The target is a YwqK family antitoxin from a Bacillaceae toxin-antitoxin system, possibly a single domain of the protein.

Target sequence: MEKNIFDKDYVVSKGTDFVEELWFSTHGDIVLDKPEEEGGKPFTGLVYELYNNGNLNYYANYVNGFIEGELIEFYKSGKLKAIKTLIHGQSNGQERRWHENGKKVLREIINLV

Starting antibody Fv (heavy chain HC and light chain LC, each numbered sequentially; residues without a chain label are the target's): VH: QVQLQESGAEVMKPGASVKISCKATGYNFNSGFMEWMKQRPGGGLEYIGEIHPMFGSAYYNEKFKGKATFTADTSSNTAYMQLSSLTSEDSAVYYCARNHRGQQYWGQGTTLTVSS VL: DIELTQSPATLSVTPGDSVSLSCRASQSVGSSLHWYQQKSHEPPRLLIKYASTLLSGIPSRFSGSGSGTDFTLSINSVETEDFGMYFCGQTYGWTPTFGGGTKLEIK

The predicted pose of the binder on its target:
Amino acid sequence: MEKNIFDKDYVVSKGTDFVEELWFSTHGDIVLDKPEEEGGKPFTGLVYELYNNGNLNYYANYVNGFIEGELIEFYKSGKLKAIKTLIHGQSNGQERRWHENGKKVLREIINLV
Amino acid sequence: QVQLQESGAEVMKPGASVKISCKATGYNFNSGFMEWMKQRPGGGLEYIGEIHPMFGSAYYNEKFKGKATFTADTSSNTAYMQLSSLTSEDSAVYYCARNHRGQQYWGQGTTLTVSS
Amino acid sequence: DIELTQSPATLSVTPGDSVSLSCRASQSVGSSLHWYQQKSHEPPRLLIKYASTLLSGIPSRFSGSGSGTDFTLSINSVETEDFGMYFCGQTYGWTPTFGGGTKLEIK
């Protein structure tokens, strides 16, 4: 598998920590740069969260408050866990997953409506 | 502001299962991890594991795999921990906790007593 | 798992005394060691994160120092509200672990 997957140092240096710096809108659909009642606006930029050991949990790019493109997820060990494709924050069913030992998950069950 | 309210104390018999709830208010439940801790009589604290409500993914301390199961209900902003096959070793106070904007918040604790 | 050993188990002092509590890790945890206070019938309360960073709202008489394997929580001029249990906890490893605690009690 060939993919430009950012390491933790890059993501933390360039991105925004969701838990510390971002909010959802009142209805929970849109990610904002501050609380909605304080005039928060839809956020654009690289976003991440960390596990409690400081390892990267995931990162994704937001555009106007929604994830656009790939969400990259990691195990707590730092190993790659999943790559999911989202359009306006919604999964299109395309997903690649790995076991923690690095082997690809050969069977996926995706329920689409 | 941020509050975590746990379900009430439980008295259970060995071999039973129990489900402890942790309802969150005052923050966005879907972001960040909800953590679970055990505190036995005498004060010892143990980390059980954590769940990310948005992804539904959980990490378990190896000691508690098969004992504890985490779920989260994003529509009710409630995290759950189920403990199975209860023994007297499971008698303890159980806490949910999370970090939020540089602070840490804990539930009030759920006392579980397992007696024959 | 990383084992944390706290000492002493009990510290008996008079209000106004200054005290130091020790936490030793079985292997280096860098600065990923945190200090908690627990009073009777209450959940733990985080005082200091990452060895030395005081949380907002915690009195400045509390301070933390150390890195690697040896860590200290200091209380300058103990007040009556400070009596209770103190735990260290680490988040460096895959599984967070806690020390056994130090009881700070009135002499």

Every structure and binding effect described here is a computational prediction, not a measurement.

The first mutant combines HC Ser31Asn in CDR-H1 with HC Ser57Tyr in CDR-H2, and the predicted result is a large loss in affinity. In the starting design, HC Ser31 rests against Phe18 in a target helix, while HC Ser57 only grazes Glu73 and Lys81. The mutant cannot be placed reliably on the target, so there are no new contacts to compare. A polar amide may suit Phe18 poorly, or the tyrosine may be too large for its spot. Neither edit is kept.

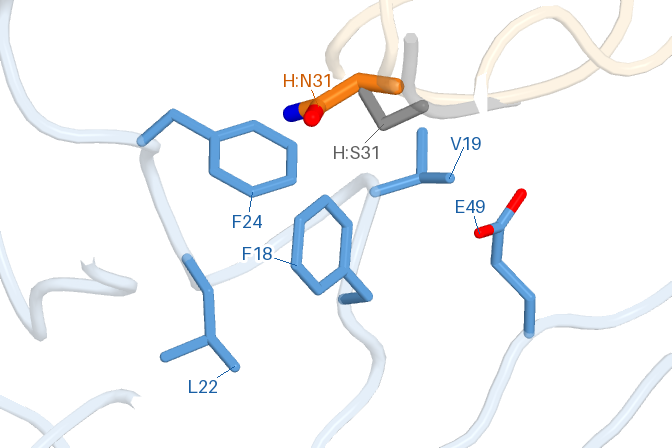
HC Ser31Asn near Phe18, Val19 and Phe24, with the old side chain in gray, the new one in orange and target residues in blue. Here and below, any dashes link polar atoms that lie close in one sampled model; a bond that most other predictions lack is treated as absent in the text.

Introduced into the starting design, LC Trp94Asp in CDR-L3 produces a large gain in predicted binding. The tryptophan lies against the target loop residues Lys76 and Ser77 and hydrogen-bonds to Lys76 through the backbone. Aspartate gives up the packing, keeps the backbone bond and adds a hydrogen bond to Asn53. The framework residue HC Tyr47 also picks up a hydrogen bond to Lys76. This polar patch, with its positively charged lysine, seems better served by a small acid than by a large ring. The mutant becomes the current lead.

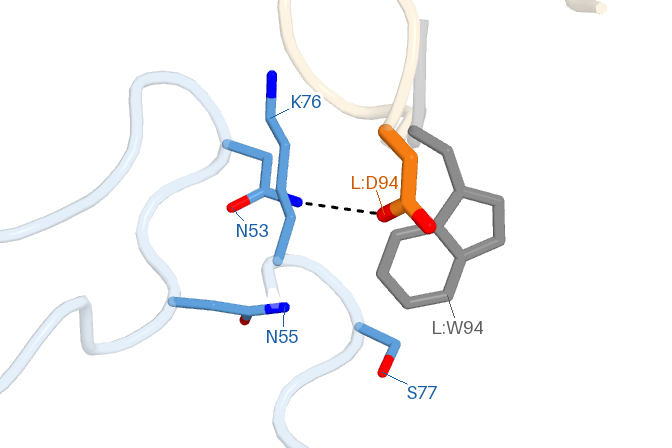
LC Trp94Asp with Asn53, Lys76 and Ser77.

For HC Asn30Trp in CDR-H1 together with LC Thr91Gln in CDR-L3, predicted affinity falls far below that of the current lead. HC Trp30 contacts Phe24 just as the asparagine does, so the extra bulk finds no new partner. LC Gln91 stays against Asn52 but lacks the threonine's hydrogen bond to that residue's backbone. Glutamine may be too long to put its polar group where the hydroxyl sits, although the tryptophan could also contribute to the loss.

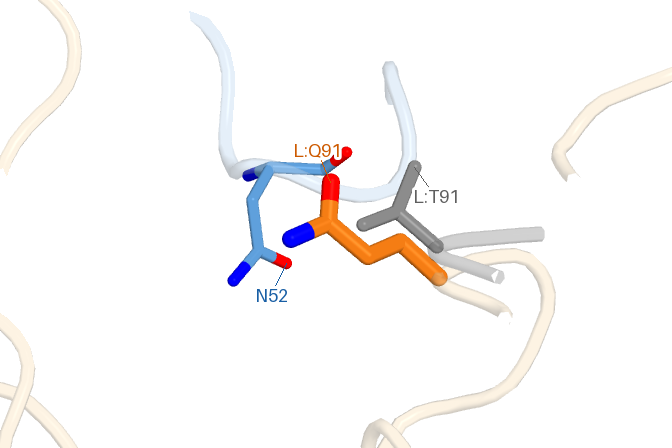
LC Thr91Gln beside Asn52.

What HC His52Arg in CDR-H2 produces, paired with the same LC Thr91Gln edit, is much weaker predicted binding. In the current lead, HC His52 packs against and hydrogen-bonds to Glu49, on a target strand, and LC Thr91 holds the Asn52 backbone. The mutant has no dependable modelled pose. Arginine looks like a natural partner for glutamate, but its length may not fit where the compact histidine does. LC Thr91Gln now appears in two poor mutants, which makes it suspect without isolating its effect.

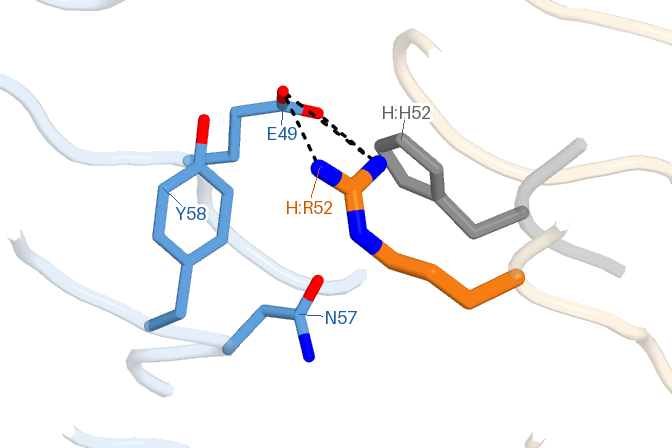
HC His52Arg with Glu49, Asn57 and Tyr58.

The predicted effect of HC Arg101Val, in CDR-H3, is roughly neutral. The arginine hydrogen-bonds to the backbone of Val19, Glu20 and Leu22, where a target helix runs into a loop, and packs against Glu20 and Trp23. Valine retains the Trp23 contact and makes a backbone-to-backbone bond with Val19. Elsewhere, HC Asn28 gains hydrogen bonds to the backbone of Leu22 and Phe24, HC Met54 meets Tyr58, and HC Tyr47 loses its bond to Lys76. These shifts may offset one another, and the positive charge appears dispensable. The current lead keeps its arginine.

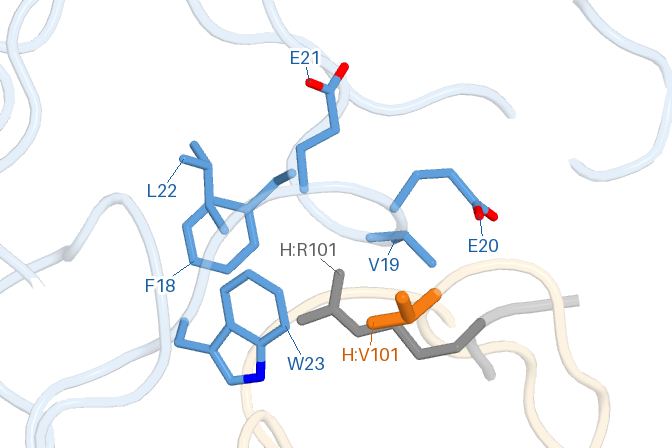
HC Arg101Val beside the target stretch from Phe18 to Trp23.

The next mutant carries HC Phe33Pro in CDR-H1 and HC Gly102Ser in CDR-H3, and it is predicted to be a severely impaired binder. HC Phe33 normally lies against Tyr51 and Asn57, whereas HC Gly102 only brushes Glu20. No trustworthy complex emerges for the mutant. Proline removes the aromatic surface and restricts the backbone next to HC Gly32, which hydrogen-bonds to Glu49. That is a plausible cause, but replacing a flexible glycine could also disturb CDR-H3.

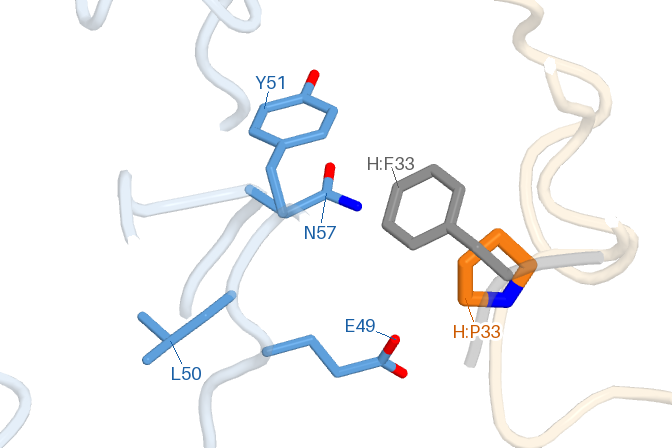
HC Phe33Pro with Glu49, Tyr51 and Asn57.

HC Asn28Ile with HC Ser31Trp, both in CDR-H1, probably means a loss in affinity, according to the prediction. Isoleucine contacts Phe24 as the asparagine does, and tryptophan extends the HC Ser31 contact with Phe18 to take in Phe24 as well. However, the backbone hydrogen bond between HC Gly32 and Glu49 disappears. The large ring may push the neighboring backbone out of position, costing more than the added hydrophobic contact returns. The two edits cannot be separated here, and both are dropped.

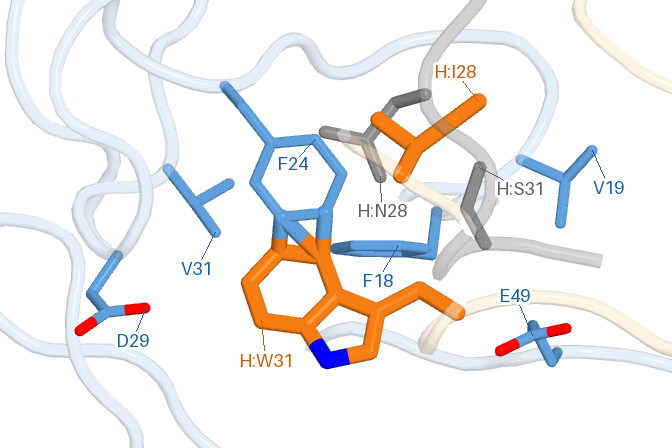
HC Ser31Trp and HC Asn28Ile with Phe18, Val19, Phe24 and Glu49.

Placed in the current lead, HC Tyr59Asp in CDR-H2 causes a large loss in predicted binding. The tyrosine packs against Lys76, and with aspartate there the binding pose becomes uncertain. An acid beside a lysine might seem favorable, but Lys76 already has a salt bridge with HC Glu50, and LC Asp94 is also at this patch. The likely need is for a ring to support the lysine's long hydrocarbon portion, while another acid may only crowd negative charges together.

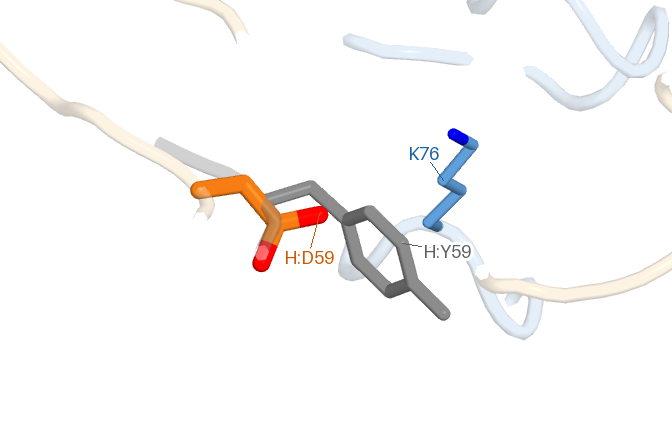
HC Tyr59Asp beside Lys76.

The mutant HC Met54Trp, also in CDR-H2, comes out about level with the current lead in predicted affinity. Methionine touches Phe24, but tryptophan makes no persistent contact with the target. Next to it, HC Phe55 gains contact with Glu73. The methionine's packing therefore seems to be modest in value or easily compensated, and the edit is not carried forward.

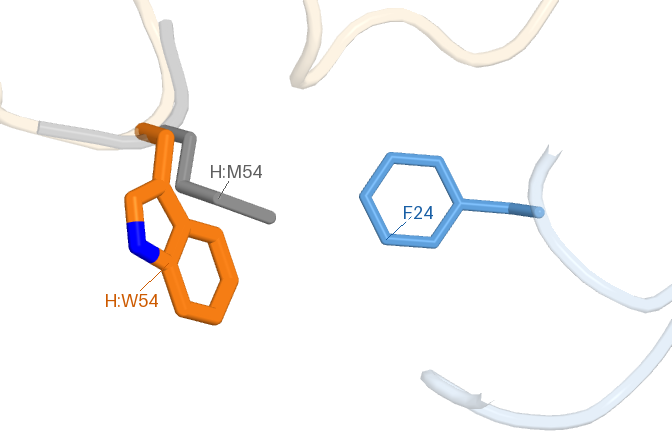
HC Met54Trp near Phe24.

Combining HC Met54Arg with HC Ala58Thr in CDR-H2 yields tighter predicted binding. Arginine preserves the contact with Phe24 and adds a hydrogen bond to Tyr62 on a target strand. Its long chain can pack much like methionine while its polar tip reaches the tyrosine. Neither HC Ala58 nor HC Thr58 makes lasting contact with the target. The contacts point toward the arginine, but an indirect effect of the threonine cannot be excluded. Both edits enter the current lead.

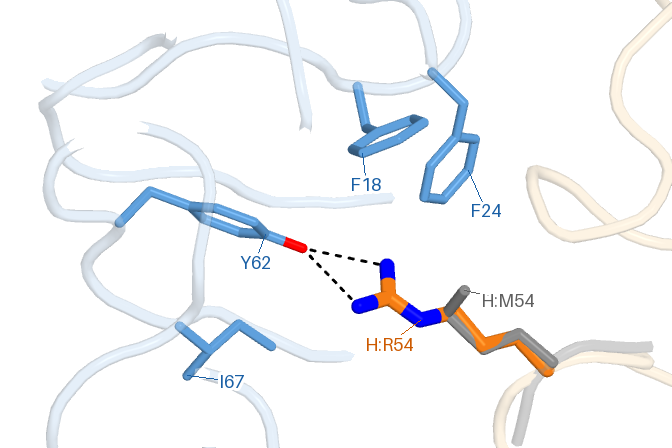
HC Met54Arg with Phe18, Phe24, Tyr62 and Ile67.

The computed effect of HC Phe33Ile plus HC Arg101Trp on binding is strongly negative. Isoleucine merely skims Asn52 and Asn57, where phenylalanine packs against Tyr51 and Asn57. Tryptophan still lies against Glu20 and Trp23 and has a backbone hydrogen bond to Glu20, but the bonds to Val19 and Leu22 are gone. HC Glu50 gains packing with Lys76 and HC His100 with Val19, while LC Asp94 comes close to the like-charged Glu100. Lost aromatic packing, added bulk in CDR-H3 and charge repulsion could all contribute.

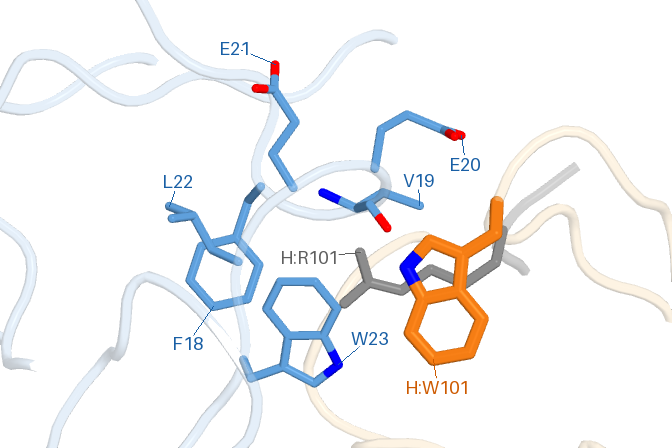
HC Arg101Trp with Val19, Glu20, Leu22 and Trp23.

With HC Asn28Asp and HC Ser31Val, the predicted verdict is an improved binder. Aspartate stays against Phe24 and adds a hydrogen bond to its backbone, a job suited to a carboxylate acceptor. Valine broadens the serine's contact with Phe18 to include Val19 and Phe24. Unlike the earlier mutant with tryptophan here, this one preserves the HC Gly32 bond to Glu49, suggesting that a compact hydrophobic group fits the cluster. HC Tyr47 gains a hydrogen bond to Asn52, while HC Asn30 loses its packing with Phe24 and HC Arg101 its packing with Glu20. The edits share the credit and join the current lead.

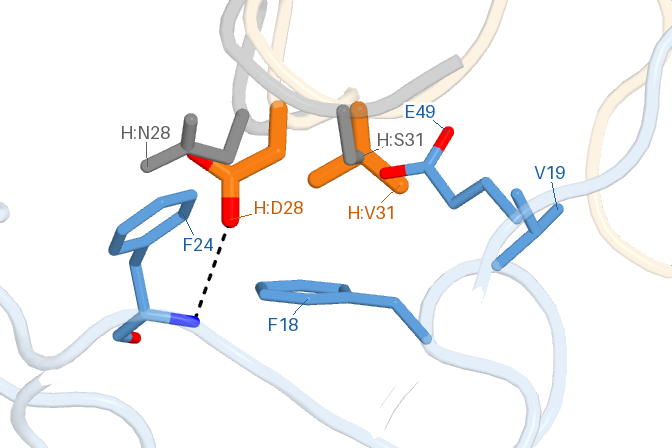
HC Ser31Val and HC Asn28Asp with Phe18, Val19, Phe24 and Glu49.

HC Val31Leu together with HC Arg101Tyr is predicted to bring a large loss in affinity. Leucine keeps Phe18 and Phe24 but no longer touches Val19. Tyrosine packs against Val19, Glu20 and Trp23 and hydrogen-bonds to Trp23 and the Leu22 backbone, though the arginine's bond to the Glu20 backbone is missing. HC Ser57 also loses the hydrogen bond it makes to Asn57 in the current lead. The tyrosine looks well connected, so the contacts do not readily explain the size of the drop. Either larger shape may fit poorly.

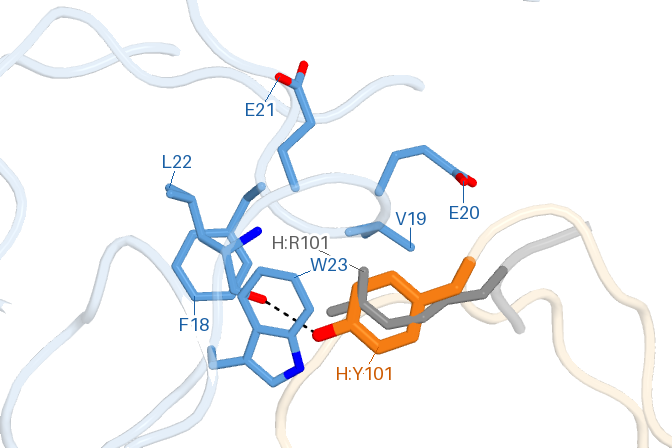
HC Arg101Tyr with Val19, Glu20, Leu22 and Trp23.

On its own, HC Phe55Tyr in CDR-H2 lowers predicted binding relative to the current lead. Both rings pack against Tyr58 and Leu71 on the target's strands, so the contacts do not account for the difference. The added hydroxyl gains no hydrogen bond to the target, and it may be costly to hold an unpaired polar group against this largely hydrophobic surface.

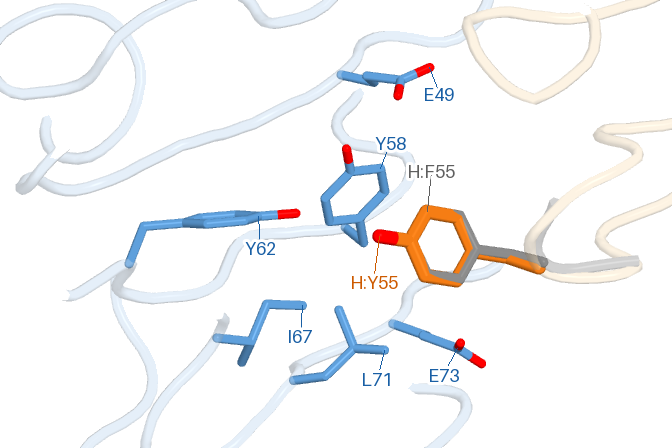
HC Phe55Tyr with Tyr58, Leu71 and Glu73.

When HC Phe55Tyr is joined by HC Ser57Thr, predicted affinity is again lower than that of the current lead. The tyrosine now keeps Tyr58 but loses Leu71. Threonine trades the serine's hydrogen bond to Asn57 for packing against Tyr51. The bonds from HC Tyr47 to Asn52 and from HC Arg54 to Tyr62 also vanish. The extra methyl group may shift the loop, but HC Phe55Tyr is already unfavorable alone, so all that is clear is that threonine does not rescue it.

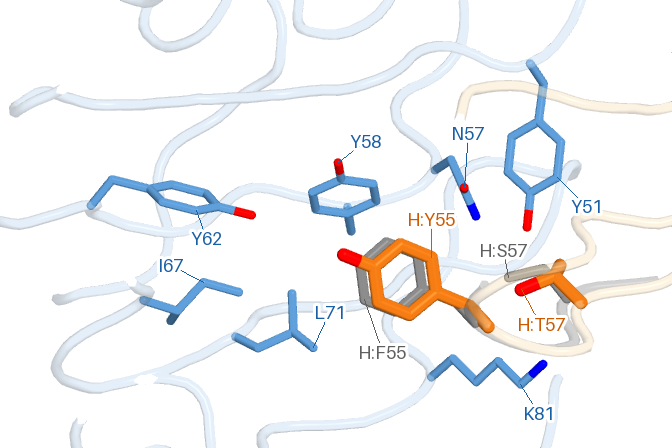
HC Phe55Tyr and HC Ser57Thr with Tyr51, Asn57, Tyr58 and Leu71.

The best design overall carries HC Asn28Asp, HC Ser31Val, HC Met54Arg, HC Ala58Thr and LC Trp94Asp. It is predicted to bind far better than the starting design, and its interface is modelled with confidence.

Final sequences: VH: QVQLQESGAEVMKPGASVKISCKATGYDFNVGFMEWMKQRPGGGLEYIGEIHPRFGSTYYNEKFKGKATFTADTSSNTAYMQLSSLTSEDSAVYYCARNHRGQQYWGQGTTLTVSS VL: DIELTQSPATLSVTPGDSVSLSCRASQSVGSSLHWYQQKSHEPPRLLIKYASTLLSGIPSRFSGSGSGTDFTLSINSVETEDFGMYFCGQTYGDTPTFGGGTKLEIK

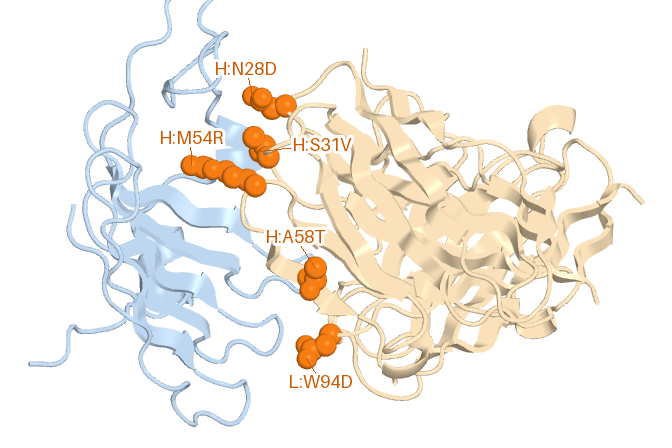
The whole final complex, with the target in pale blue, the binder in pale orange and the side chains that differ from the start as orange spheres.

Around the target's Phe18, Val19 and Phe24, the predictions favor a compact hydrophobic valine at HC 31, paired with an aspartate at HC 28 that bonds to the Phe24 backbone. They also favor arginine at HC 54, tested alongside HC Thr58, which spans from Phe24 to Tyr62. Beside Trp23, HC 101 accepts either arginine or valine.

Across the middle of the site, the favored designs keep HC Gly32 and HC His52 on Glu49, HC Phe33 against Tyr51 and Asn57, HC Ser57 bonded to Asn57, and an unsubstituted phenylalanine ring at HC 55 against Tyr58 and Leu71. The Asn52, Asn53 and Lys76 loops are best met by polar partners. HC Glu35, HC Tyr47, HC Glu50 and LC Thr91 hydrogen-bond to Asn52, and a small acid at LC 94 engages Asn53. Lys76 pairs with HC Glu50 and rests against the ring of HC Tyr59.

The clearest edits to avoid, on these predictions, are an acid at HC 59 and an added hydroxyl at HC 55. Larger side chains at HC 31, aromatic rings at HC 101, loss of the HC 33 ring and glutamine at LC 91 also look unfavorable, though each appears only in combination with another edit.